# Fitting an antibody to the strands and loops of FliW

How can one binder suit a surface where oily side chains, exposed backbone and charges of both signs lie close together? Covering the nonpolar parts risks stripping water from polar groups, which then need new partners. That is the problem posed by this site on FliW, a flagellar assembly factor from Carboxydothermus hydrogenoformans.

Target sequence: MFILRLFSPAFGEIEADESQIFSFPEGLPGFSHLKKFLLIRHRDNSPFFFLIAIDEPEIYFILIEPSRLLADYHVELSCEQQGLLHLSEETPVLSLNIVRIPPEAKEMIINLKAPVVFNLQEKIARQIILDADYPVRYPIPLSKVKEKADAGTK

Starting antibody Fv: VH: QVQLVQPGAEVKKPGTSVKLSCKASGGTFSKYAIHWVRQAPGQGLEWIGEIIPIFGTANYAQKFQGRATLTVDKSTSTAYMELSSLRSEDTAVYYCAREEYHWGSKSKWGMDVWGQGTLLTVSS VL: DIVMTQSPDSLAMSLGERVTLNCKASQSVDEPLSWYQQKPGQSPKLLIYQASVRATGVPDRFSGSGSATDFTLTISSVQAEDVADYHCQQYYKYPWTFGQGTKLEIK

Folding the sequences together gives this model.
Amino acid sequence: MFILRLFSPAFGEIEADESQIFSFPEGLPGFSHLKKFLLIRHRDNSPFFFLIAIDEPEIYFILIEPSRLLADYHVELSCEQQGLLHLSEETPVLSLNIVRIPPEAKEMIINLKAPVVFNLQEKIARQIILDADYPVRYPIPLSKVKEKADAGTK
Amino acid sequence: QVQLVQPGAEVKKPGTSVKLSCKASGGTFSKYAIHWVRQAPGQGLEWIGEIIPIFGTANYAQKFQGRATLTVDKSTSTAYMELSSLRSEDTAVYYCAREEYHWGSKSKWGMDVWGQGTLLTVSS
Amino acid sequence: DIVMTQSPDSLAMSLGERVTLNCKASQSVDEPLSWYQQKPGQSPKLLIYQASVRATGVPDRFSGSGSATDFTLTISSVQAEDVADYHCQQYYKYPWTFGQGTKLEIK
Repeated sequence: MFILRLFSPAFGEIEADESQIFSFPEGLPGFSHLKKFLLIRHRDNSPFFFLIAIDEPEIYFILIEPSRLLADYHVELSCEQQGLLHLSEETPVLSLNIVRIPPEAKEMIINLKAPVVFNLQEKIARQIILDADYPVRYPIPLSKVKEKADAGTK
Repeated sequence: QVQLVQPGAEVKKPGTSVKLSCKASGGTFSKYAIHWVRQAPGQGLEWIGEIIPIFGTANYAQKFQGRATLTVDKSTSTAYMELSSLRSEDTAVYYCAREEYHWGSKSKWGMDVWGQGTLLTVSS
Repeated sequence: DIVMTQSPDSLAMSLGERVTLNCKASQSVDEPLSWYQQKPGQSPKLLIYQASVRATGVPDRFSGSGSATDFTLTISSVQAEDVADYHCQQYYKYPWTFGQGTKLEIK
């Protein structure tokens, strides 16, 4: 198992294995040059993840698994999008949404229009723009996240 | 340094349409939300709407829904706002403003770069 | 729509005085609130975002505070260049809305 060692100003020294590294063939919007990211869950049972650029680790994104908070949110990929991600019916997939958490905020803002979809088998990922009419800026109270996390740890 | 360049003035008759431009000088709109805000003479600021070109989405204040259309020409780095069925009450300075939109660790909030505004006069 | 109400409508201050400008929201906006400065004949300039975070290049004499419905902008020692209209704006819920503004003048 390969161990990656990385320093990030926000996270300090990080040790991770190759299973946490994802290739982004087209990067992320505004960061098309960043092709490899490290995906770390915030803590056990947390709905939050960090996506850290390996080549520029001062650049990172906060992600959330929306299924734990938004029961009616559905990520439906077109055939073309499934092909770009090398997906078949049995491919394990993780779908996360980028969030914006302002300093000292009581709310976060979720981009429901454009989830980041991870092919967990081939370790590739892309930010996908959904056809469905979801908002780019969806506010949700952080207290709601805490309530769901507490219920999930029962 | 990015500057948002707008024409200084436009004069239109009631019932017509106008298409106002906002050109980015020294940059692009590819990772930004573009906002349009107007200010009638002696009045406060009124948000018209936003366009987020990378996601292909636009949002409008209800007052402007159906009358305003926001677009971006990525090849020329120019944002446009078209306002139809003009009335004398639409006389105002129209600003475009940029919000840095990347949801990463260095994101900033708020409309940090503004154009100088276009004075639209609607009169007979 | 969330209505933002600023007070006072205008004020005149002596150089060096402390100024407090108020902004009240018709319903809770948590902390997505910004303040803009608009000098005569100019476009608005971002001063404060997220209720209390100073934008880049904004002097230390400007500070913001508050949450939910009641927000303040404070200028600790007014300077001549601070003559402007000051606008608060919520970006909590569409449509984004501005207060009517407060005009600051020097005596």

Every structure and outcome here is computed, and none rests on a binding measurement. Binder residues are marked heavy or light and numbered sequentially along each chain.

## The heavy-chain loops and their neighbours

What does heavy Phe55Gln do to CDR-H2, where the phenylalanine rests against target Ala114, Ile129 and Val136?

Prediction: The candidate ranks lower than the start, which remains the running best. No reliable pose emerges, but a flexible amide probably covers this nonpolar patch less well than a ring.

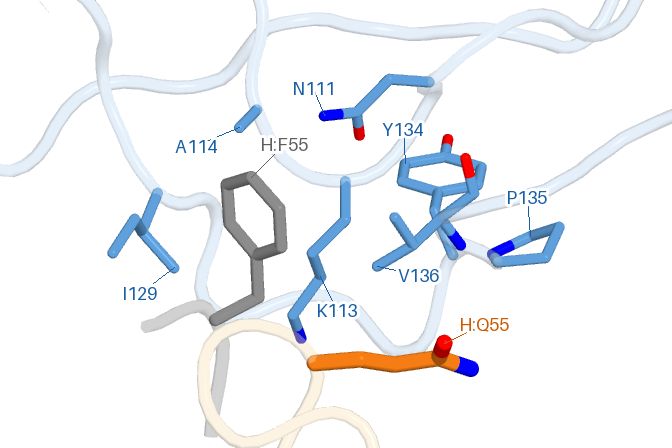
Heavy Phe55Gln near target Ala114, Ile129 and Val136, with the old side chain gray, the new one orange and target residues blue. In every panel, a dashed line is a polar contact in that particular model; the text counts only contacts that most of the models share.

Heavy Tyr101 in CDR-H3 lies against target Val136 and Arg137. What follows from heavy Tyr101Met?

Prediction: Predicted affinity is far higher, and this becomes the running best. Methionine keeps only the Arg137 contact, while heavy Ser107 gains a hydrogen bond to target Arg100. A slimmer side chain may let the loop settle, though the contacts hardly explain so large a gain.

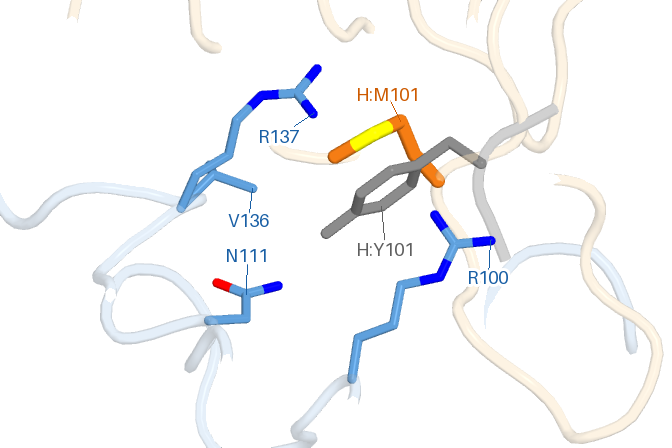
Heavy Tyr101Met with target Arg100, Asn111, Val136 and Arg137.

How does heavy Met101Arg + light Gln50Asn fare, replacing the methionine on target Arg137 and a CDR-L2 glutamine on target Pro102?

Prediction: It ranks far lower and is dropped. The binder docks differently, with heavy Arg101 paired with target Glu65 near target Arg68, and light Asn50 lacking a stable partner. Repulsion from target Arg137 is a plausible cause, although neither substitution is tested alone.

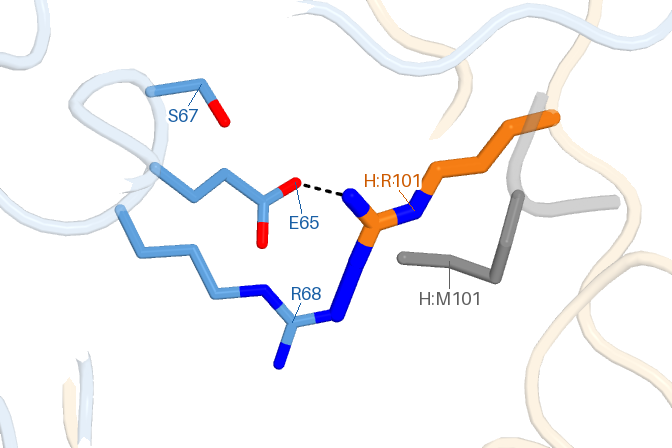
Heavy Met101Arg in superimposed models, with target Glu65, Ser67 and Arg68.

Heavy Ala33 in CDR-H1 just grazes target Arg137, which heavy Met101 also contacts. What about heavy Ala33Asp + heavy Met101Gln?

Prediction: The pair is predicted to impair binding severely, so the running best stands. The pose is too uncertain to interpret, though burying two more polar groups could be costly.

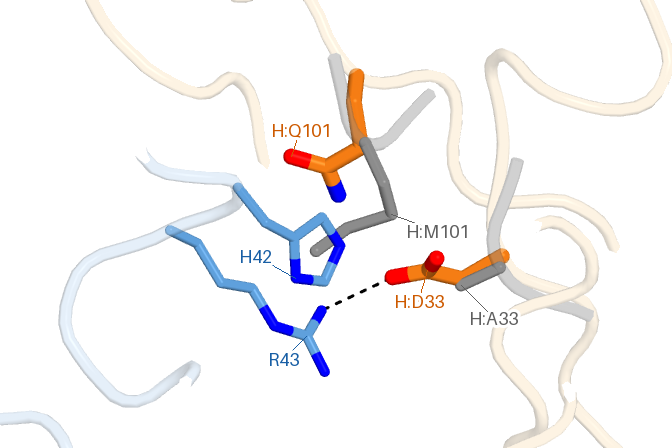
Heavy Ala33Asp + heavy Met101Gln in superimposed models, with target His42 and Arg43.

Heavy Ser105 in CDR-H3 hydrogen-bonds to the backbone of target Glu58 and Tyr60, and lies against Tyr60, main chain paired with main chain. What is the effect of heavy Ser105Thr?

Prediction: Predicted binding is sharply reduced, and serine stays. There is no dependable pose to inspect, but threonine branches right beside the backbone and may crowd the pairing.

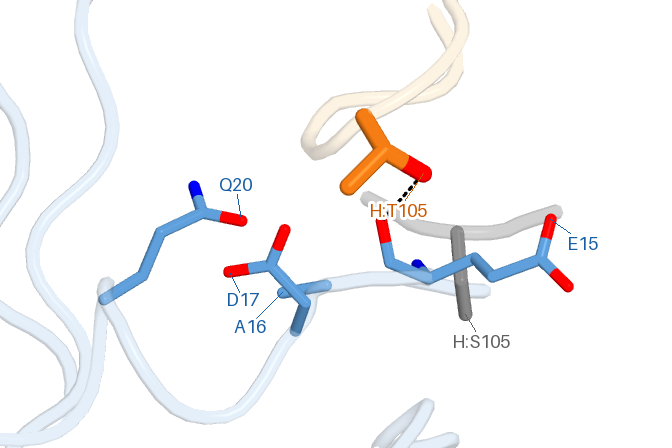
Heavy Ser105Thr in superimposed models, with target Glu15, Ala16, Asp17 and Gln20.

## CDR-L2 and CDR-L3

Light Gln50 touches target Pro102, and light Val53 scarcely reaches target Pro103. What comes of light Gln50Asp + light Val53Tyr?

Prediction: The modelled interface improves, and both substitutions carry forward. The aspartate forms a salt bridge with target Arg100, and the tyrosine lies against Pro103. Light Asp30 also gains hydrogen bonds to the backbone of target Lys106 and Glu107. Charge pairing, ring packing or both may be responsible.

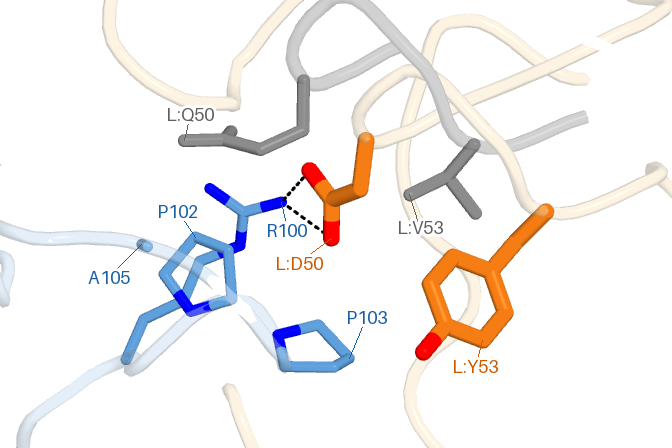
Light Gln50Asp + light Val53Tyr with target Arg100, Pro102, Pro103 and Ala105.

Light Tyr94 in CDR-L3 leans on target Arg137 and hydrogen-bonds to it. How does light Tyr94Glu compare?

Prediction: Predicted affinity is lower, so tyrosine is retained. Despite its complementary charge, glutamate makes only glancing contact. Heavy Glu50 and Glu99 already pair with this arginine, so a ring probably offers more than another acid.

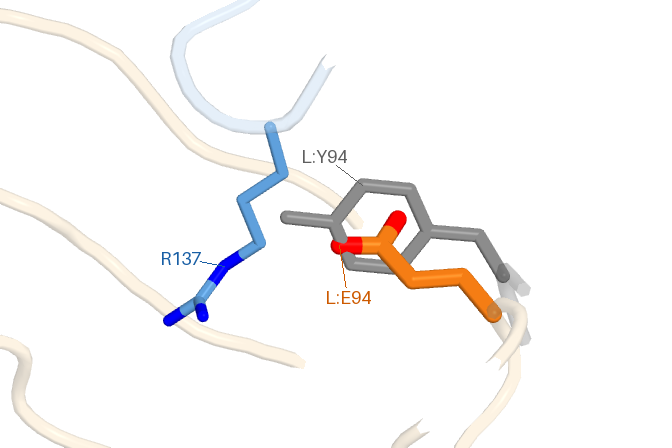
Light Tyr94Glu beside target Arg137.

## CDR-L1, CDR-L2 and the heavy-chain flank

Heavy Phe55 now contacts target Ala114 and Val136, while light Glu31 in CDR-L1 touches target Ala105 and the like-charged Glu104. What happens with heavy Phe55Tyr + light Glu31Arg?

Prediction: This candidate ranks higher and becomes the running best. Tyrosine covers the nonpolar patch, including target Ile129, and hydrogen-bonds to target Asn111. Arginine makes a salt bridge with Glu104 and bonds to the backbone of target Pro103. Both the added hydroxyl and the relief of repulsion may help.

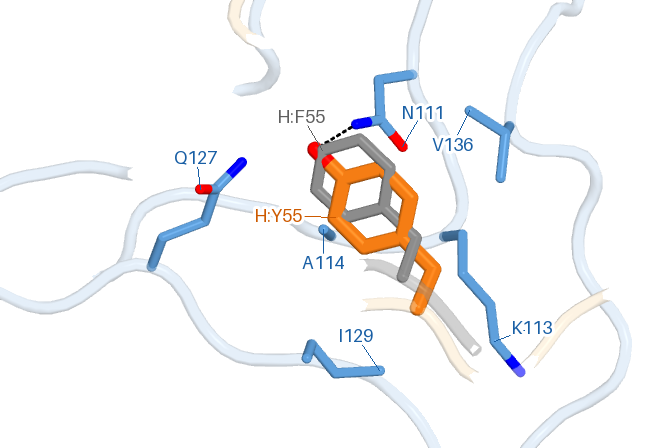
Heavy Phe55Tyr with target Asn111, Ala114, Ile129 and Val136.

Heavy Lys31 in CDR-H1 meets target Gly30, and light Asp50 engages target Arg100 and Pro102. Where does heavy Lys31Ser + light Asp50Tyr land?

Prediction: Predicted binding is essentially unchanged, and neither substitution is kept. Serine touches target Pro29, and tyrosine trades the salt bridge for packing against target Pro102 and Ala105. Heavy Ser107 picks up hydrogen bonds to Arg100, perhaps compensating.

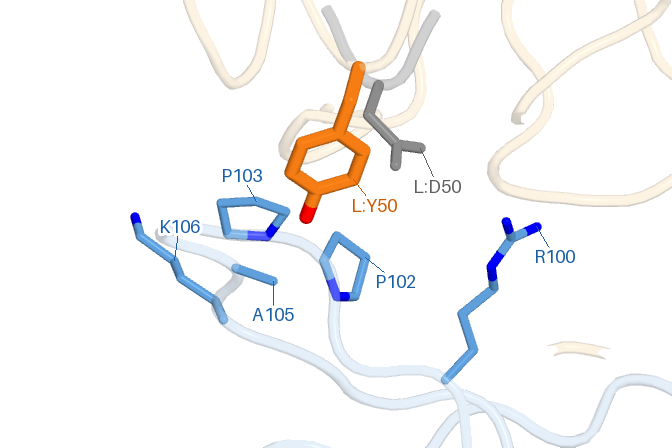
Light Asp50Tyr with target Arg100, Pro102 and Ala105.

What if heavy Glu50Thr + light Asp50Trp replaces acids that pair with target Arg137 and Arg100, respectively?

Prediction: The modelled interface deteriorates, and both acids stay. The threonine in CDR-H2 finds no lasting contact, whereas tryptophan covers target Pro102, Glu107 and Ile109 and hydrogen-bonds to Glu107. That packing apparently cannot repay the loss of both salt bridges.

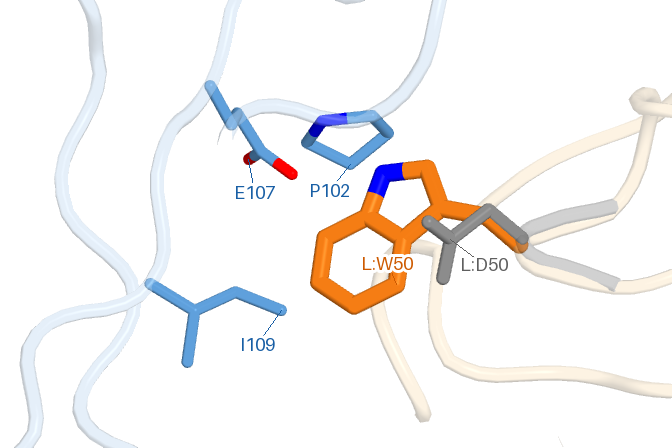
Light Asp50Trp in superimposed models, with target Pro102, Glu107 and Ile109.

Heavy Lys31 still meets target Gly30, and light Pro32 in CDR-L1 only brushes target Pro102. How does heavy Lys31Asp + light Pro32Tyr do?

Prediction: The pair is predicted to improve binding and joins the running best. Aspartate contacts target Pro29 and Gly30, hydrogen-bonding to the glycine backbone. Tyrosine spans target Pro102 and Ile109 and bonds to the backbone of target Glu107. Either could help by satisfying a backbone group while covering more surface.

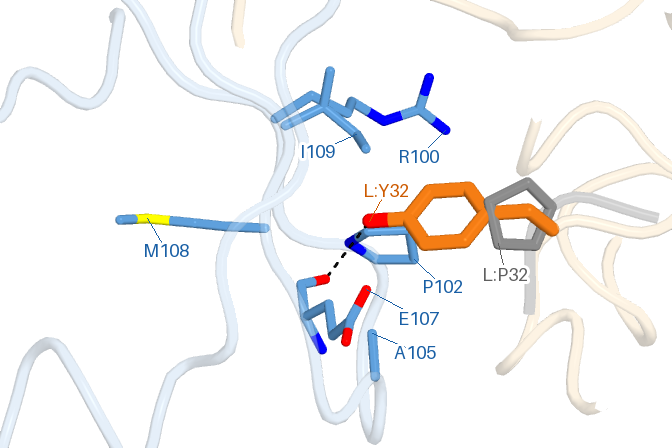
Light Pro32Tyr with target Pro102, Glu107 and Ile109.

Heavy His35 in CDR-H1 skims target Arg137, and light Asp50 pairs with target Arg100 beside Pro102. What does heavy His35Asp + light Asp50Val bring?

Prediction: Predicted affinity is slightly lower, and the candidate is set aside. The new aspartate has no consistent target partner, and valine keeps only the proline contact. Heavy Ser107 again bonds to Arg100, which may soften the loss of the salt bridge.

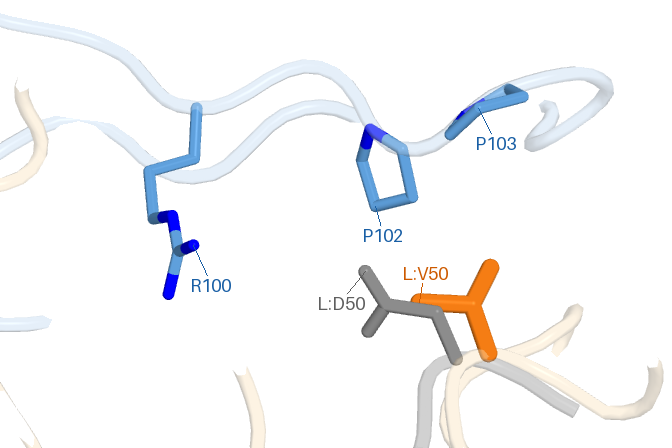
Light Asp50Val with target Arg100, Pro102 and Pro103.

## CDR-H3 and CDR-L1

What does heavy Ser105Leu do where serine bonds to the backbone of target Glu58 and Tyr60?

Prediction: It ranks about level with the running best, which keeps serine. Leucine loses the side-chain hydrogen bonds but preserves the main-chain pairing and nestles against target Tyr60 and Ile62. Since this larger residue fits, threonine's difficulty probably lies in where it branches.

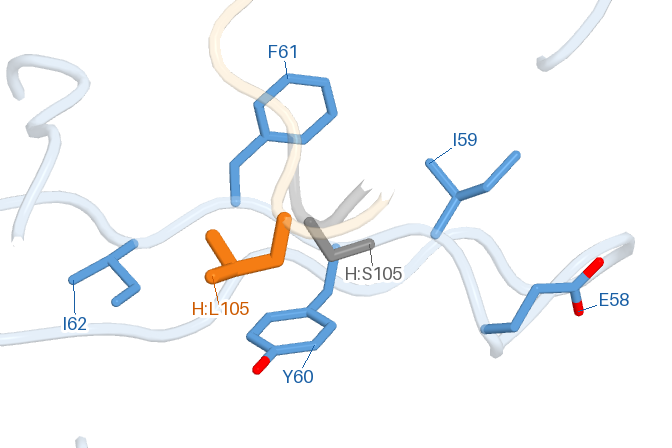
Heavy Ser105Leu with target Glu58, Tyr60 and Ile62.

Heavy His102 touches target Phe31, while light Asp30 bonds to the backbone of target Lys106 and Glu107, close to the latter's negative charge. What results from heavy His102Tyr + light Asp30Gln?

Prediction: Predicted binding is reduced, and neither substitution is adopted. Tyrosine adds contact with target Pro29, but glutamine merely touches Glu107, and light Arg31 loses its salt bridge to target Glu104. The lost polar bonds likely outweigh any relief of repulsion.

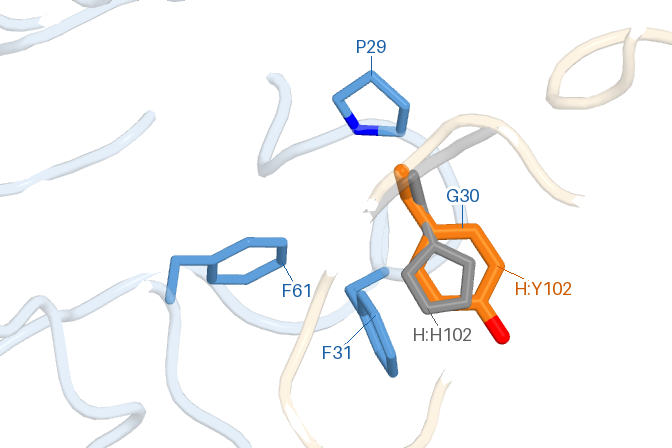
Heavy His102Tyr with target Pro29, Gly30, Phe31 and Phe61.

## The whole interface

The best design overall ranks far higher than the start. It carries heavy Lys31Asp + Phe55Tyr + Tyr101Met and light Glu31Arg + Pro32Tyr + Gln50Asp + Val53Tyr.

Final sequence: VH: QVQLVQPGAEVKKPGTSVKLSCKASGGTFSDYAIHWVRQAPGQGLEWIGEIIPIYGTANYAQKFQGRATLTVDKSTSTAYMELSSLRSEDTAVYYCAREEMHWGSKSKWGMDVWGQGTLLTVSS VL: DIVMTQSPDSLAMSLGERVTLNCKASQSVDRYLSWYQQKPGQSPKLLIYDASYRATGVPDRFSGSGSATDFTLTISSVQAEDVADYHCQQYYKYPWTFGQGTKLEIK

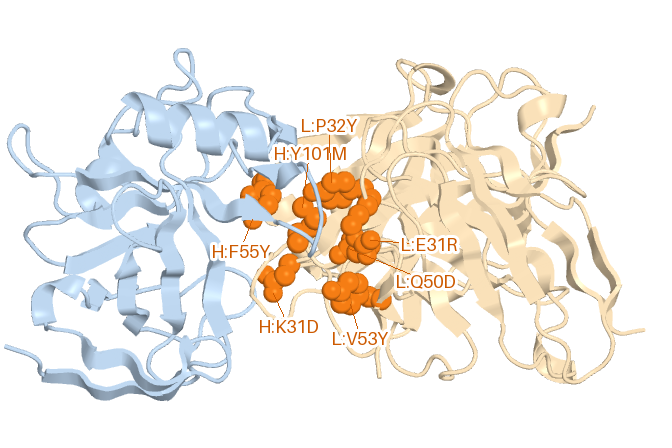
The final complex, with the target pale blue, the binder pale orange and side chains that differ from the start as orange spheres.

At the centre, heavy Trp103, never varied, contacts target residues including Ile98, Arg100, Ile109 and Arg137. Around target Arg137, the predictions favor methionine at heavy 101, the only gain traced to a single substitution, with the existing acids at heavy 50 and 99 and tyrosine at light 94. They also favor an aromatic ring at heavy 55, and serine or leucine at heavy 105.

Evidence from paired substitutions points to aspartate at heavy 31 and light 30 for backbone bonds, arginine at light 31 opposite target Glu104, and tyrosines at light 32 and 53 against the target's prolines. Aspartate suits light 50 but appears replaceable.

The predictions argue against glutamine at heavy 55, threonine at heavy 105, glutamate at light 94 and, less certainly, arginine or glutamine at heavy 101.